Scientist: The target is a cell wall protein from Claviceps, possibly just one domain of it: MKFTTVSVVLCALSSASALPLDAFSVQKAQALPDHSTNPVLDLLTASEAKDDDLKAAVDNWKTRNPLEPARALIETLKNGAASLSSAPVLSVAQAMDLTKSSQDLEAHTKKLVESIKAQRDNAKAANACGIVRKVIEEVSAASAAFVDATVSKIPLIGQSIARKQSQGTLDAWADAKSFFSEANCA

The starting design is a 65-residue minibinder: MKTPSELLKKLRKLANKLMDEAEENAKSMSEEEREKYWIALFKIRKILDKLEELIKKVEEIKKEI

Co-folded model of the target and the binder:
């Protein structure tokens, strides 16, 4: 009895955001019995998606409002961190499953930060440096809280590597803070 | 007499046991030793994942013949 691609298809919940019909979404709340549920993996994936949403808005700022996806990213990181306080410590195997998603999140965060940095002259021209600084500070703080919560769920053997793998994401936001400082973005 | 998939299942059970033992063993290790141990276990995990992928591909080819 092969338990293969069917469960993966049902777990592709990204299509749920594209389905506006409430009557059709009722039964997807009935999760399969899942002995390998990984809430940290789910949150890393969700955070990456929010990075990409914000990047798209930033790249198209003339026709898209970046503030809504910025708030969504901040909320995803903050609520994700809070939700992990009640989660159990991951097994070593579950923690190893995070490596690719953590690397992908860092890569997408760096691309987002580069897109934000590319808009500094536009922020100056729009007198928006202050609001951009406030948003960057909020995302940076939310990211730090999310990293701390995530690492707290990593078994001891992996905590040092998990901290190191998370540092690139935090450094990307620190770079953005400096780039939009009052000295650089009045 | 065991199929490749049955042998892989046994290897995953042994790997999971090594991972569980590794967390207890890590308590007496330095941070540098923990990192090296994690990396070695991660490589074992990746080898088993690749082996599973290849076994599935062979089984799919056999069914198409």
């Amino acid at each position: 009895m092969k338990f293969t691609t069917v469960s993966v298809v049902l777990c592709a919940l990204s299509s749920a955001s594209a389905l506006p019909l409430d009557a059709f979404s009722v039964q997807k709340a009935q999760a399969l019995p899942d002995h390998s549920t990984n809430p940290v993996l789910d949150l890393l994936t969700a955070s990456e998606a929010k990075d990409d949403d914000l990047k798209a808005a930033v790249d198209n700022w003339k026709t898209r409002n970046p503030l809504e996806p910025a708030r969504a990213l901040i909320e995803t990181l903050k609520n994700g961190a809070a939700s992990l306080s009640s989660a159990p410590v991951l097994s070593v195997a579950q923690a190893m499953d995070l490596t690719k998603s953590s690397q992908d999140l860092e890569a997408h965060t760096k691309k987002l930060v580069e897109s934000i940095k590319a808009q500094r002259d536009n922020a100056k021209a729009a007198n928006a440096c202050g609001i951009v600084r406030k948003v960057i500070e909020e995302v940076s703080a939310a990211s730090a809280a999310f990293v701390d919560a995530t690492v707290s769920k990593i078994p001891l053997i992996g905590q040092s590597i998990a901290r190191k793998q998370s540092q690139g994401t935090l450094d990307a936001w620190a770079d953005a803070k400096s780039f939009f400082s009052e000295a650089n973005c009045a | 007499m065991k199929t490749p998939s049955e042998l892989l299942k046994k290897l995953r059970k042994l790997a999971n046991k090594l991972m569980d033992e590794a967390e207890e063993n890590a308590k007496s290790m330095s941070e540098e030793e923990r990192e090296k141990y994690w990396i070695a276990l991660f490589k074992i995990r990746k080898i088993l994942d690749k082996l599973e992928e290849l076994i599935k591909k062979v089984e799919e080819i056999k069914k198409e013949i």

Where does it sit?

Colleague: Every structure and effect on binding here comes from computation, not measurement. Two binder helices cover a largely hydrophobic site formed by the target's helical V92, A93 and M96, its P155 to G158 loop, and I161. Binder M19, W38 and F42 lie against target M96, and binder E23 hydrogen bonds to the loop's backbone. Target D97, S160 and K164 offer polar partners.

Scientist: What happens with A26V, E35F, Y37F and L41N together?

Colleague: Binder A26 and Y37 touch target I157, and L41 grazes it and M96. Binder E35 lies against target I161, hydrogen bonds to S160 and forms a salt bridge with K164. Predicted affinity is much lower. The pose shifts, and F35 keeps only the I161 contact. Losing those polar bonds may hurt, though any of the mutations could contribute.

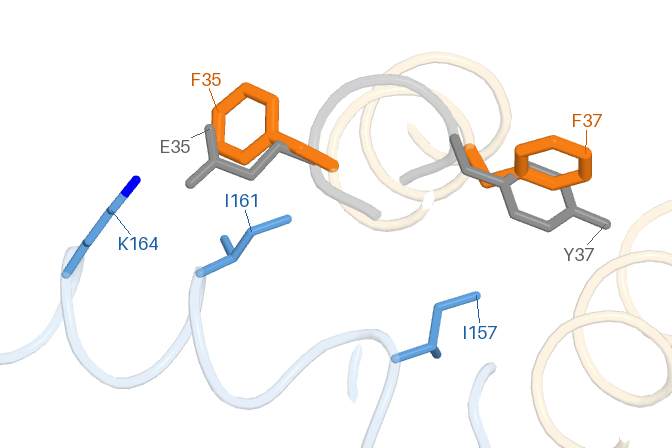
E35F and Y37F near target I157, I161 and K164, with old side chains gray, new ones orange and target residues blue. The close-ups each come from a single predicted structure, whose polar contacts are dashed; some don't hold up in repeat predictions, and the text doesn't count them.

Scientist: And W38F alone?

Colleague: The tryptophan spans target A95, M96, I157, G158 and I161. The score is essentially unchanged, so the parent sequence stays. Phenylalanine reaches the same residues plus V92, suggesting that a smaller ring can serve here.

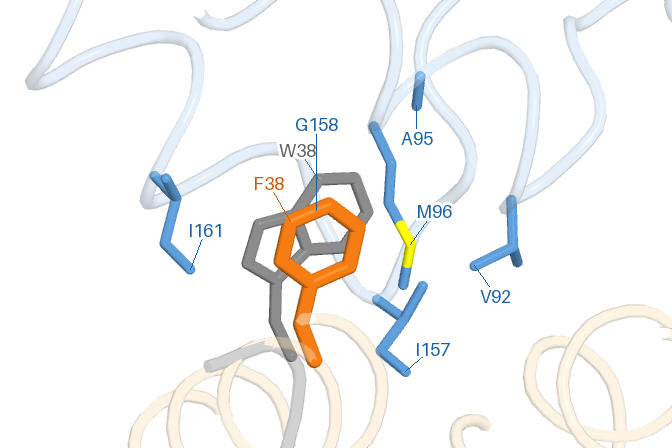
W38F among target V92, A95, M96, I157, G158 and I161.

Scientist: What about K9I, in the first helix?

Colleague: The lysine has no consistent contact with the target. This mutation is computed to be favorable and enters the parent sequence. Isoleucine makes no steady contact either, but the pose moves: binder A22 and M29 gain target I157, and binder A26 gains target L156. Any benefit seems indirect, perhaps through better seating against the loop.

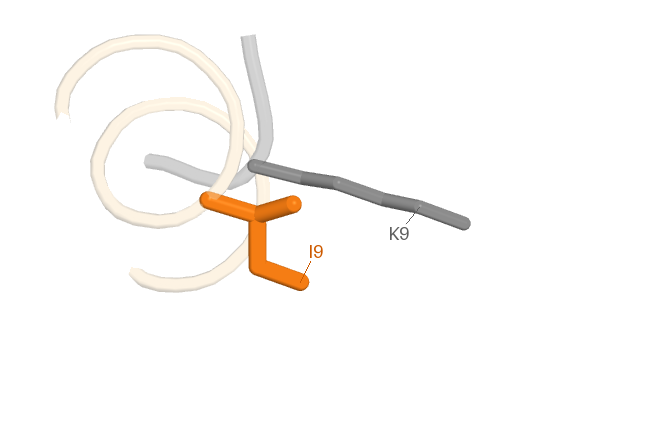
K9I, with no target residue close enough to draw.

Scientist: How does W38F fare on this parent sequence?

Colleague: The tryptophan now touches target V92 along with its earlier partners. Here the variant is inferior by the score and is dropped. Phenylalanine misses target A95, and the loop contacts that came with K9I disappear. The effect of ring size apparently depends on the surrounding sequence.

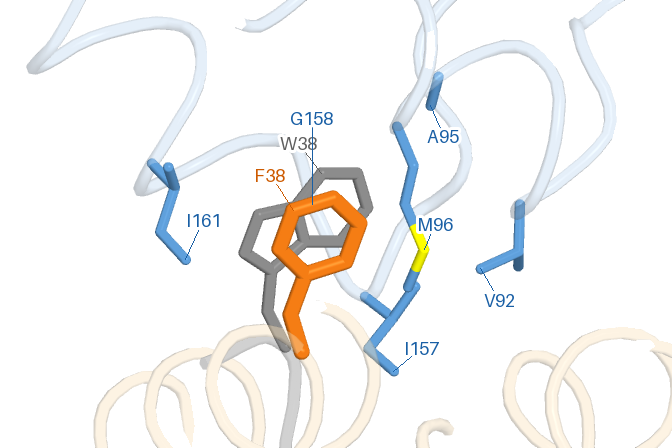
W38F beside target V92, A95, M96, I157, G158 and I161.

Scientist: Suppose W38F comes with A22L, A26L and R34K.

Colleague: Binder A22 touches target I157, while A26 and R34 touch both L156 and I157. The tryptophan covers its usual patch. The combination is computed to be strongly unfavorable, and no reliable pose emerges. Leucines in place of alanines might crowd the loop, but no mutation can be singled out.

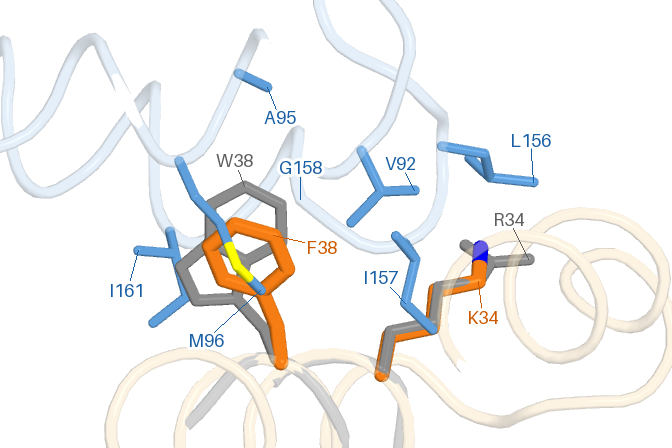
W38F and R34K laid onto the parent's pose, near target M96, L156, I157 and I161.

Scientist: And W38F with S5R, E35D and Y37T?

Colleague: Binder S5 has no steady partner, Y37 touches target I157, E35 engages target S160, I161 and K164, and W38 is as before. Predicted affinity is higher, and this becomes the parent sequence. In a shifted pose, D35 keeps the hydrogen bond and salt bridge, T37 still meets I157, and F38 retains the patch except A95. R5 makes no stable contact. Smaller side chains may let the second helix settle better, but the credit belongs to the whole set.

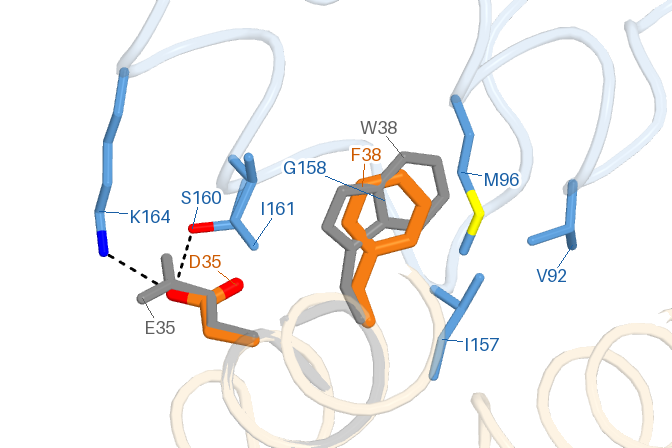
W38F and E35D with target V92, M96, I157, S160, I161 and K164.

Scientist: What do N16E, L18A, D35E and A40K do?

Colleague: Binder N16 grazes target A93, L18 grazes V6, and A40 grazes L10, L13 and S14. Binder D35 bonds to target S160 and K164. Predicted affinity holds about level, and the parent sequence stands. E16 and K40 lack steady contacts, while A18 meets target T5 and V6. E35 preserves both polar bonds, so either acid seems workable.

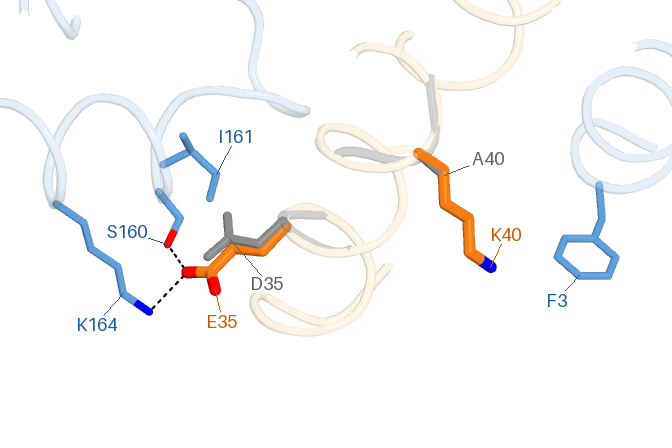
D35E and A40K with target F3, S160, I161 and K164.

Scientist: How about E21Y, E23L, R34E and F42L?

Colleague: Binder E21 touches target V6, and E23 rests on P155 and L156 while bonding to the backbone of L156 and I157. Binder R34 lies along target L156 and I157, and F42 touches F24, M96 and T99. By the score, this variant is far inferior. Y21 loses contact, L23 moves to target V92 and L42 keeps only M96, though E34 retains its partners. Leucine's side chain cannot hydrogen bond to the loop, which is one plausible cause.

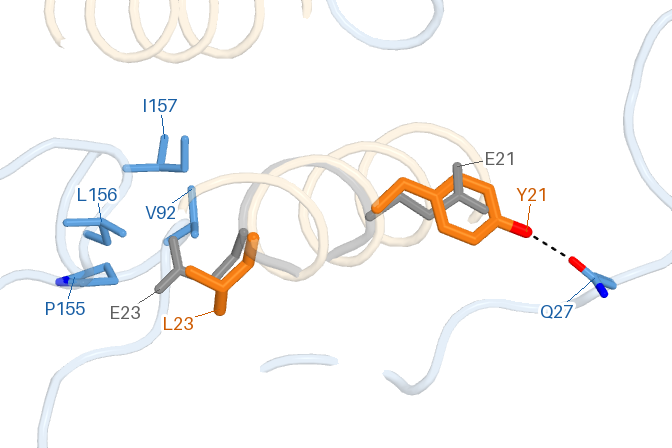
E23L and E21Y with target Q27, V92, P155, L156 and I157.

Scientist: What does I39L do?

Colleague: The isoleucine sits against target I161. The computed effect is neutral, so it isn't adopted. Leucine makes the same contact, suggesting that either branching pattern suits this hydrophobic neighbor.

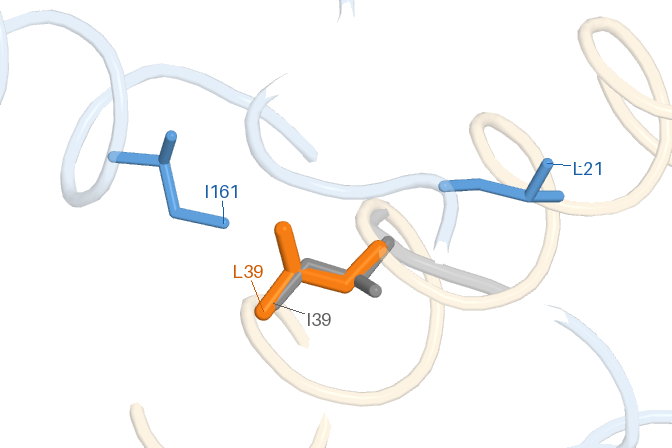
I39L near target L21 and I161.

Scientist: And R12Y?

Colleague: The arginine has no regular target partner. The variant scores about the same and is set aside. Tyrosine reaches target K28 and A31 as the pose shifts, so added contact need not raise predicted affinity.

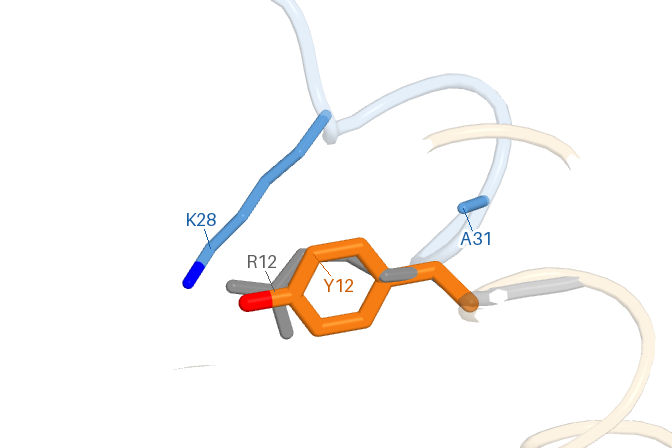
R12Y beside target K28 and A31.

Scientist: E52N removes a charge. Does that matter?

Colleague: The glutamate makes no lasting contact with the target. Predicted affinity hardly moves, and the parent sequence stays. Asparagine finds no partner either, so this charge probably contributes little.

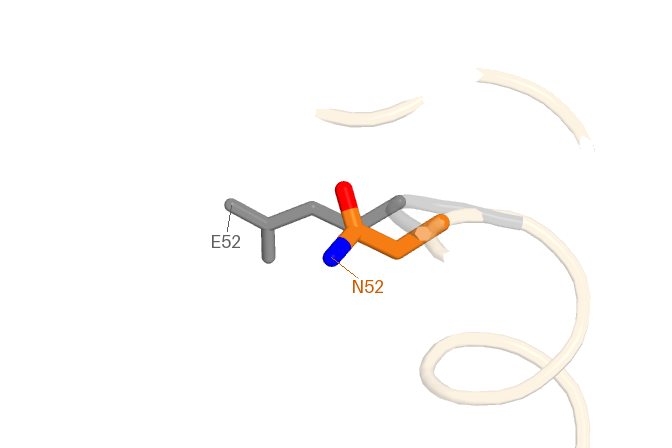
E52N, with no target residue near enough to show.

Scientist: What about D49N?

Colleague: That aspartate also lacks a steady partner. The mutation is computed to be neutral and isn't kept. Asparagine stays unengaged, while binder R45 loses its hydrogen bond to the backbone of target A93, hinting that this bond is dispensable.

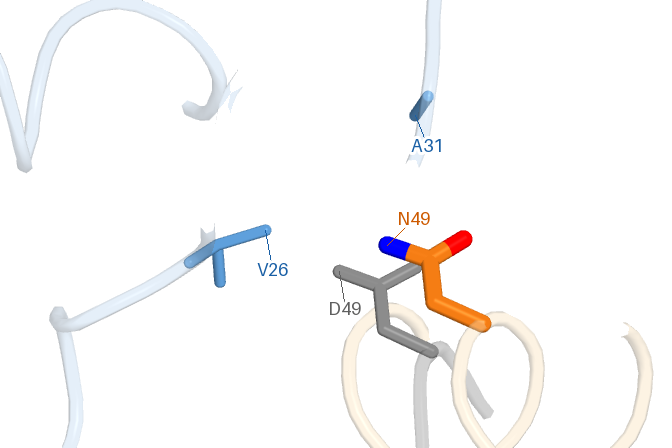
D49N with target V26 and A31.

Scientist: What happens with A26K?

Colleague: The alanine nestles against target L156 and I157. Predicted affinity is sharply lower. Lysine keeps only L156 and the pose shifts. Binder A22 loses target I157, and binder E23 loses both target P155 and its bond to the L156 backbone. A long, charged side chain probably cannot fit here without disturbing its neighbors. The earlier valine and leucine variants fit a size limit too, though they carried other mutations.

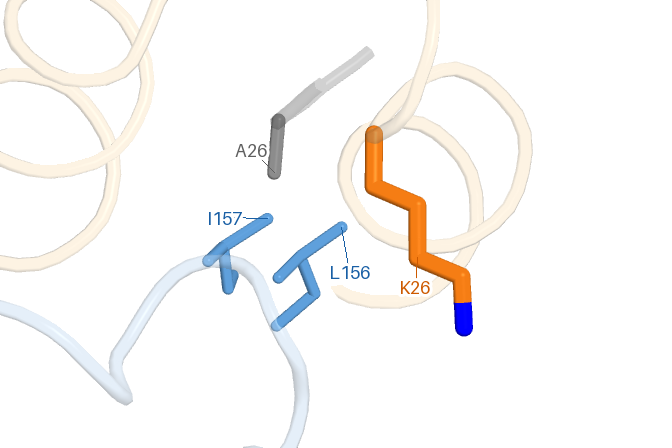
A26K against target L156 and I157.

Scientist: And E21M, E23H, A26L and E31Y?

Colleague: Binder E21 touches target V6, E23 and A26 hold the target loop, and E31 hydrogen bonds to target S160. This set is computed to be highly unfavorable. Its placement is too uncertain to read contacts from. Added bulk at 26 and loss of the acid at 23 are both suspects.

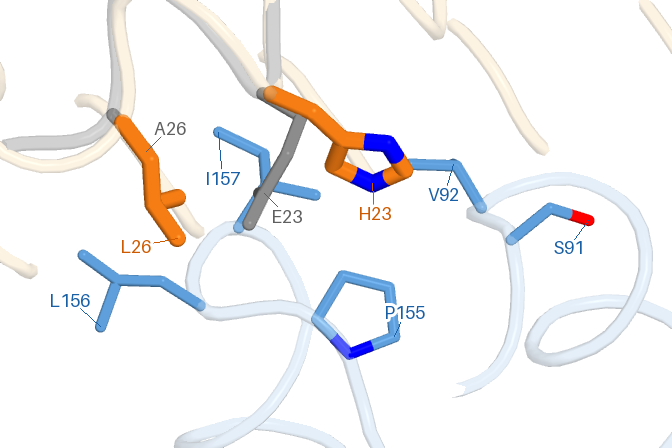
E23H and A26L laid onto the parent's pose, near target S91, V92, P155, L156 and I157.

Scientist: What of N16Q, E21G, E23K and R34E?

Colleague: On the target, the asparagine grazes A93, the glutamate at 21 touches V6, and the residues at 23 and 34 engage the loop. The variant is markedly inferior by the score. Q16 still grazes A93, G21 loses contact and E34 keeps only I157. K23 touches target V92 and P155 without the backbone bonds. Lysine cannot accept hydrogen bonds as glutamate does, which may matter, although glycine could also weaken the helix.

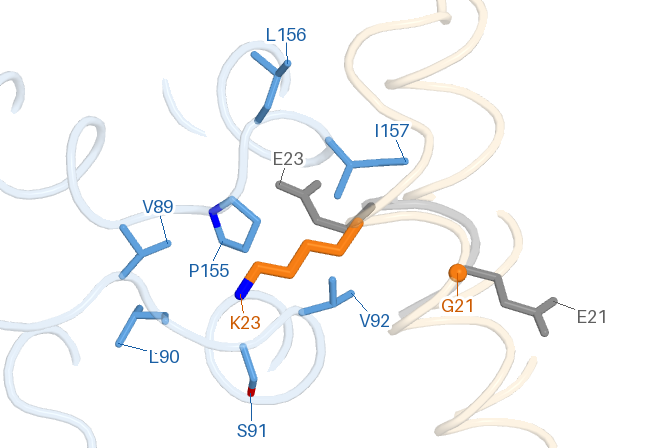
E23K and E21G with target V89 to V92 and P155 to I157.

Scientist: How do N25D, E31N, A40I and F42W fare?

Colleague: Binder N25 touches target F3, E31 bonds to S160, A40 brushes L10, L13 and S14, and F42 meets F24, M96 and T99. Predicted affinity is about the same, leaving the parent sequence in place. D25 loses contact, N31 touches S160 without the bond, and W42 keeps only M96. I40 settles against target L10 and L13. These positions may be tolerant, or gains may offset losses.

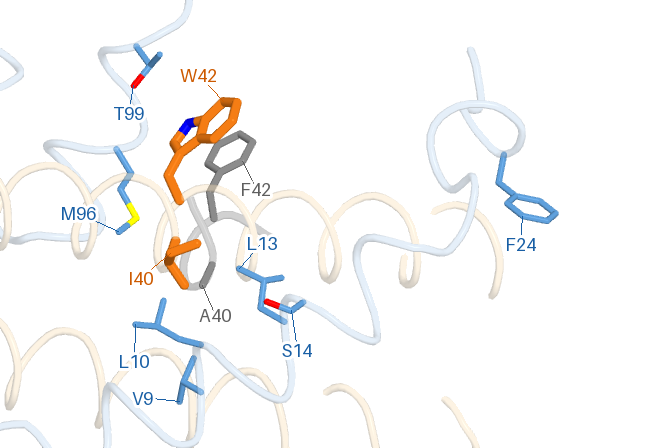
F42W and A40I with target L10, L13, S14, F24, M96 and T99.

Scientist: And R45H?

Colleague: The arginine lies on target M96, bonds to the A93 backbone and forms a salt bridge with D97. The score shows no real difference, so arginine stays. Histidine keeps M96 and hydrogen bonds to D97, while binder E31 gains a salt bridge to target K164. The bridge to D97 therefore looks replaceable.

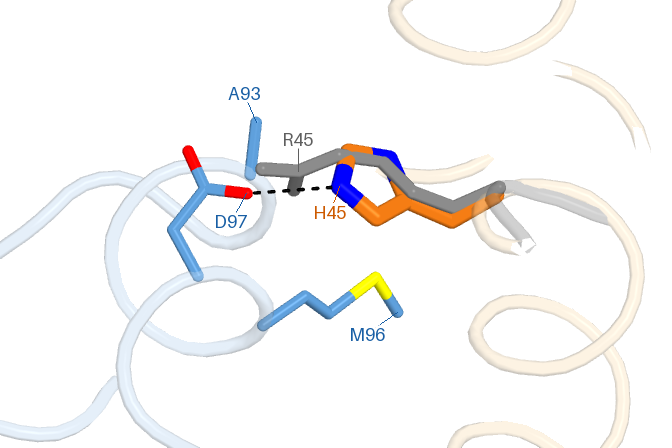
R45H with target A93, M96 and D97.

Scientist: Which design comes out best overall?

Colleague: The one carrying S5R, K9I, E35D, Y37T and W38F. Its modelled interface is confident, and its predicted affinity is much higher than the starting design's: MKTPRELLIKLRKLANKLMDEAEENAKSMSEEERDKTFIALFKIRKILDKLEELIKKVEEIKKEI

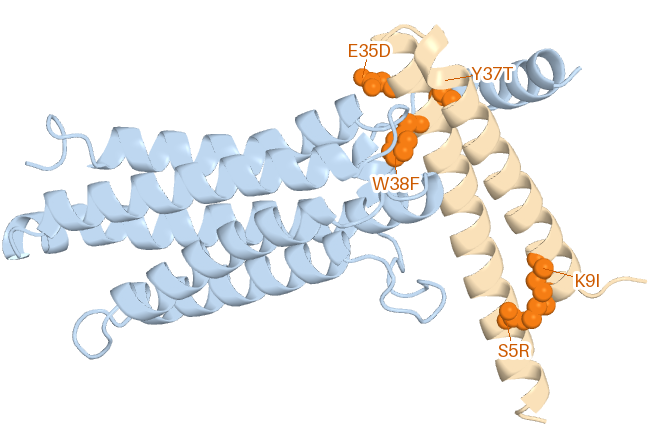
The final complex, with the target pale blue, the binder pale orange and side chains that differ from the start as orange spheres.

Scientist: So what does this target want from a binder?

Colleague: The predictions favor a snug fit around target L156 and I157, using binder A22, A26, M29, R34 and T37. The clearest preference is for a small residue at 26. They also favor glutamate at 23 for the loop's backbone and an acid at 35 for target S160 and K164, although those positions only changed alongside others.

The target's patch around M96 and I161 is covered by binder M19, aromatic rings at 38 and 42, and isoleucine or leucine at 39, with the better ring at 38 depending on context. Arginine or histidine at binder 45 suits target D97. Away from the interface, isoleucine is favored over lysine at binder 9, while the mutations at 12, 49 and 52 matter little. The changes to avoid, on these predictions, are bulk or charge at 26 and combinations that strip away the polar bonds at 23 or 35.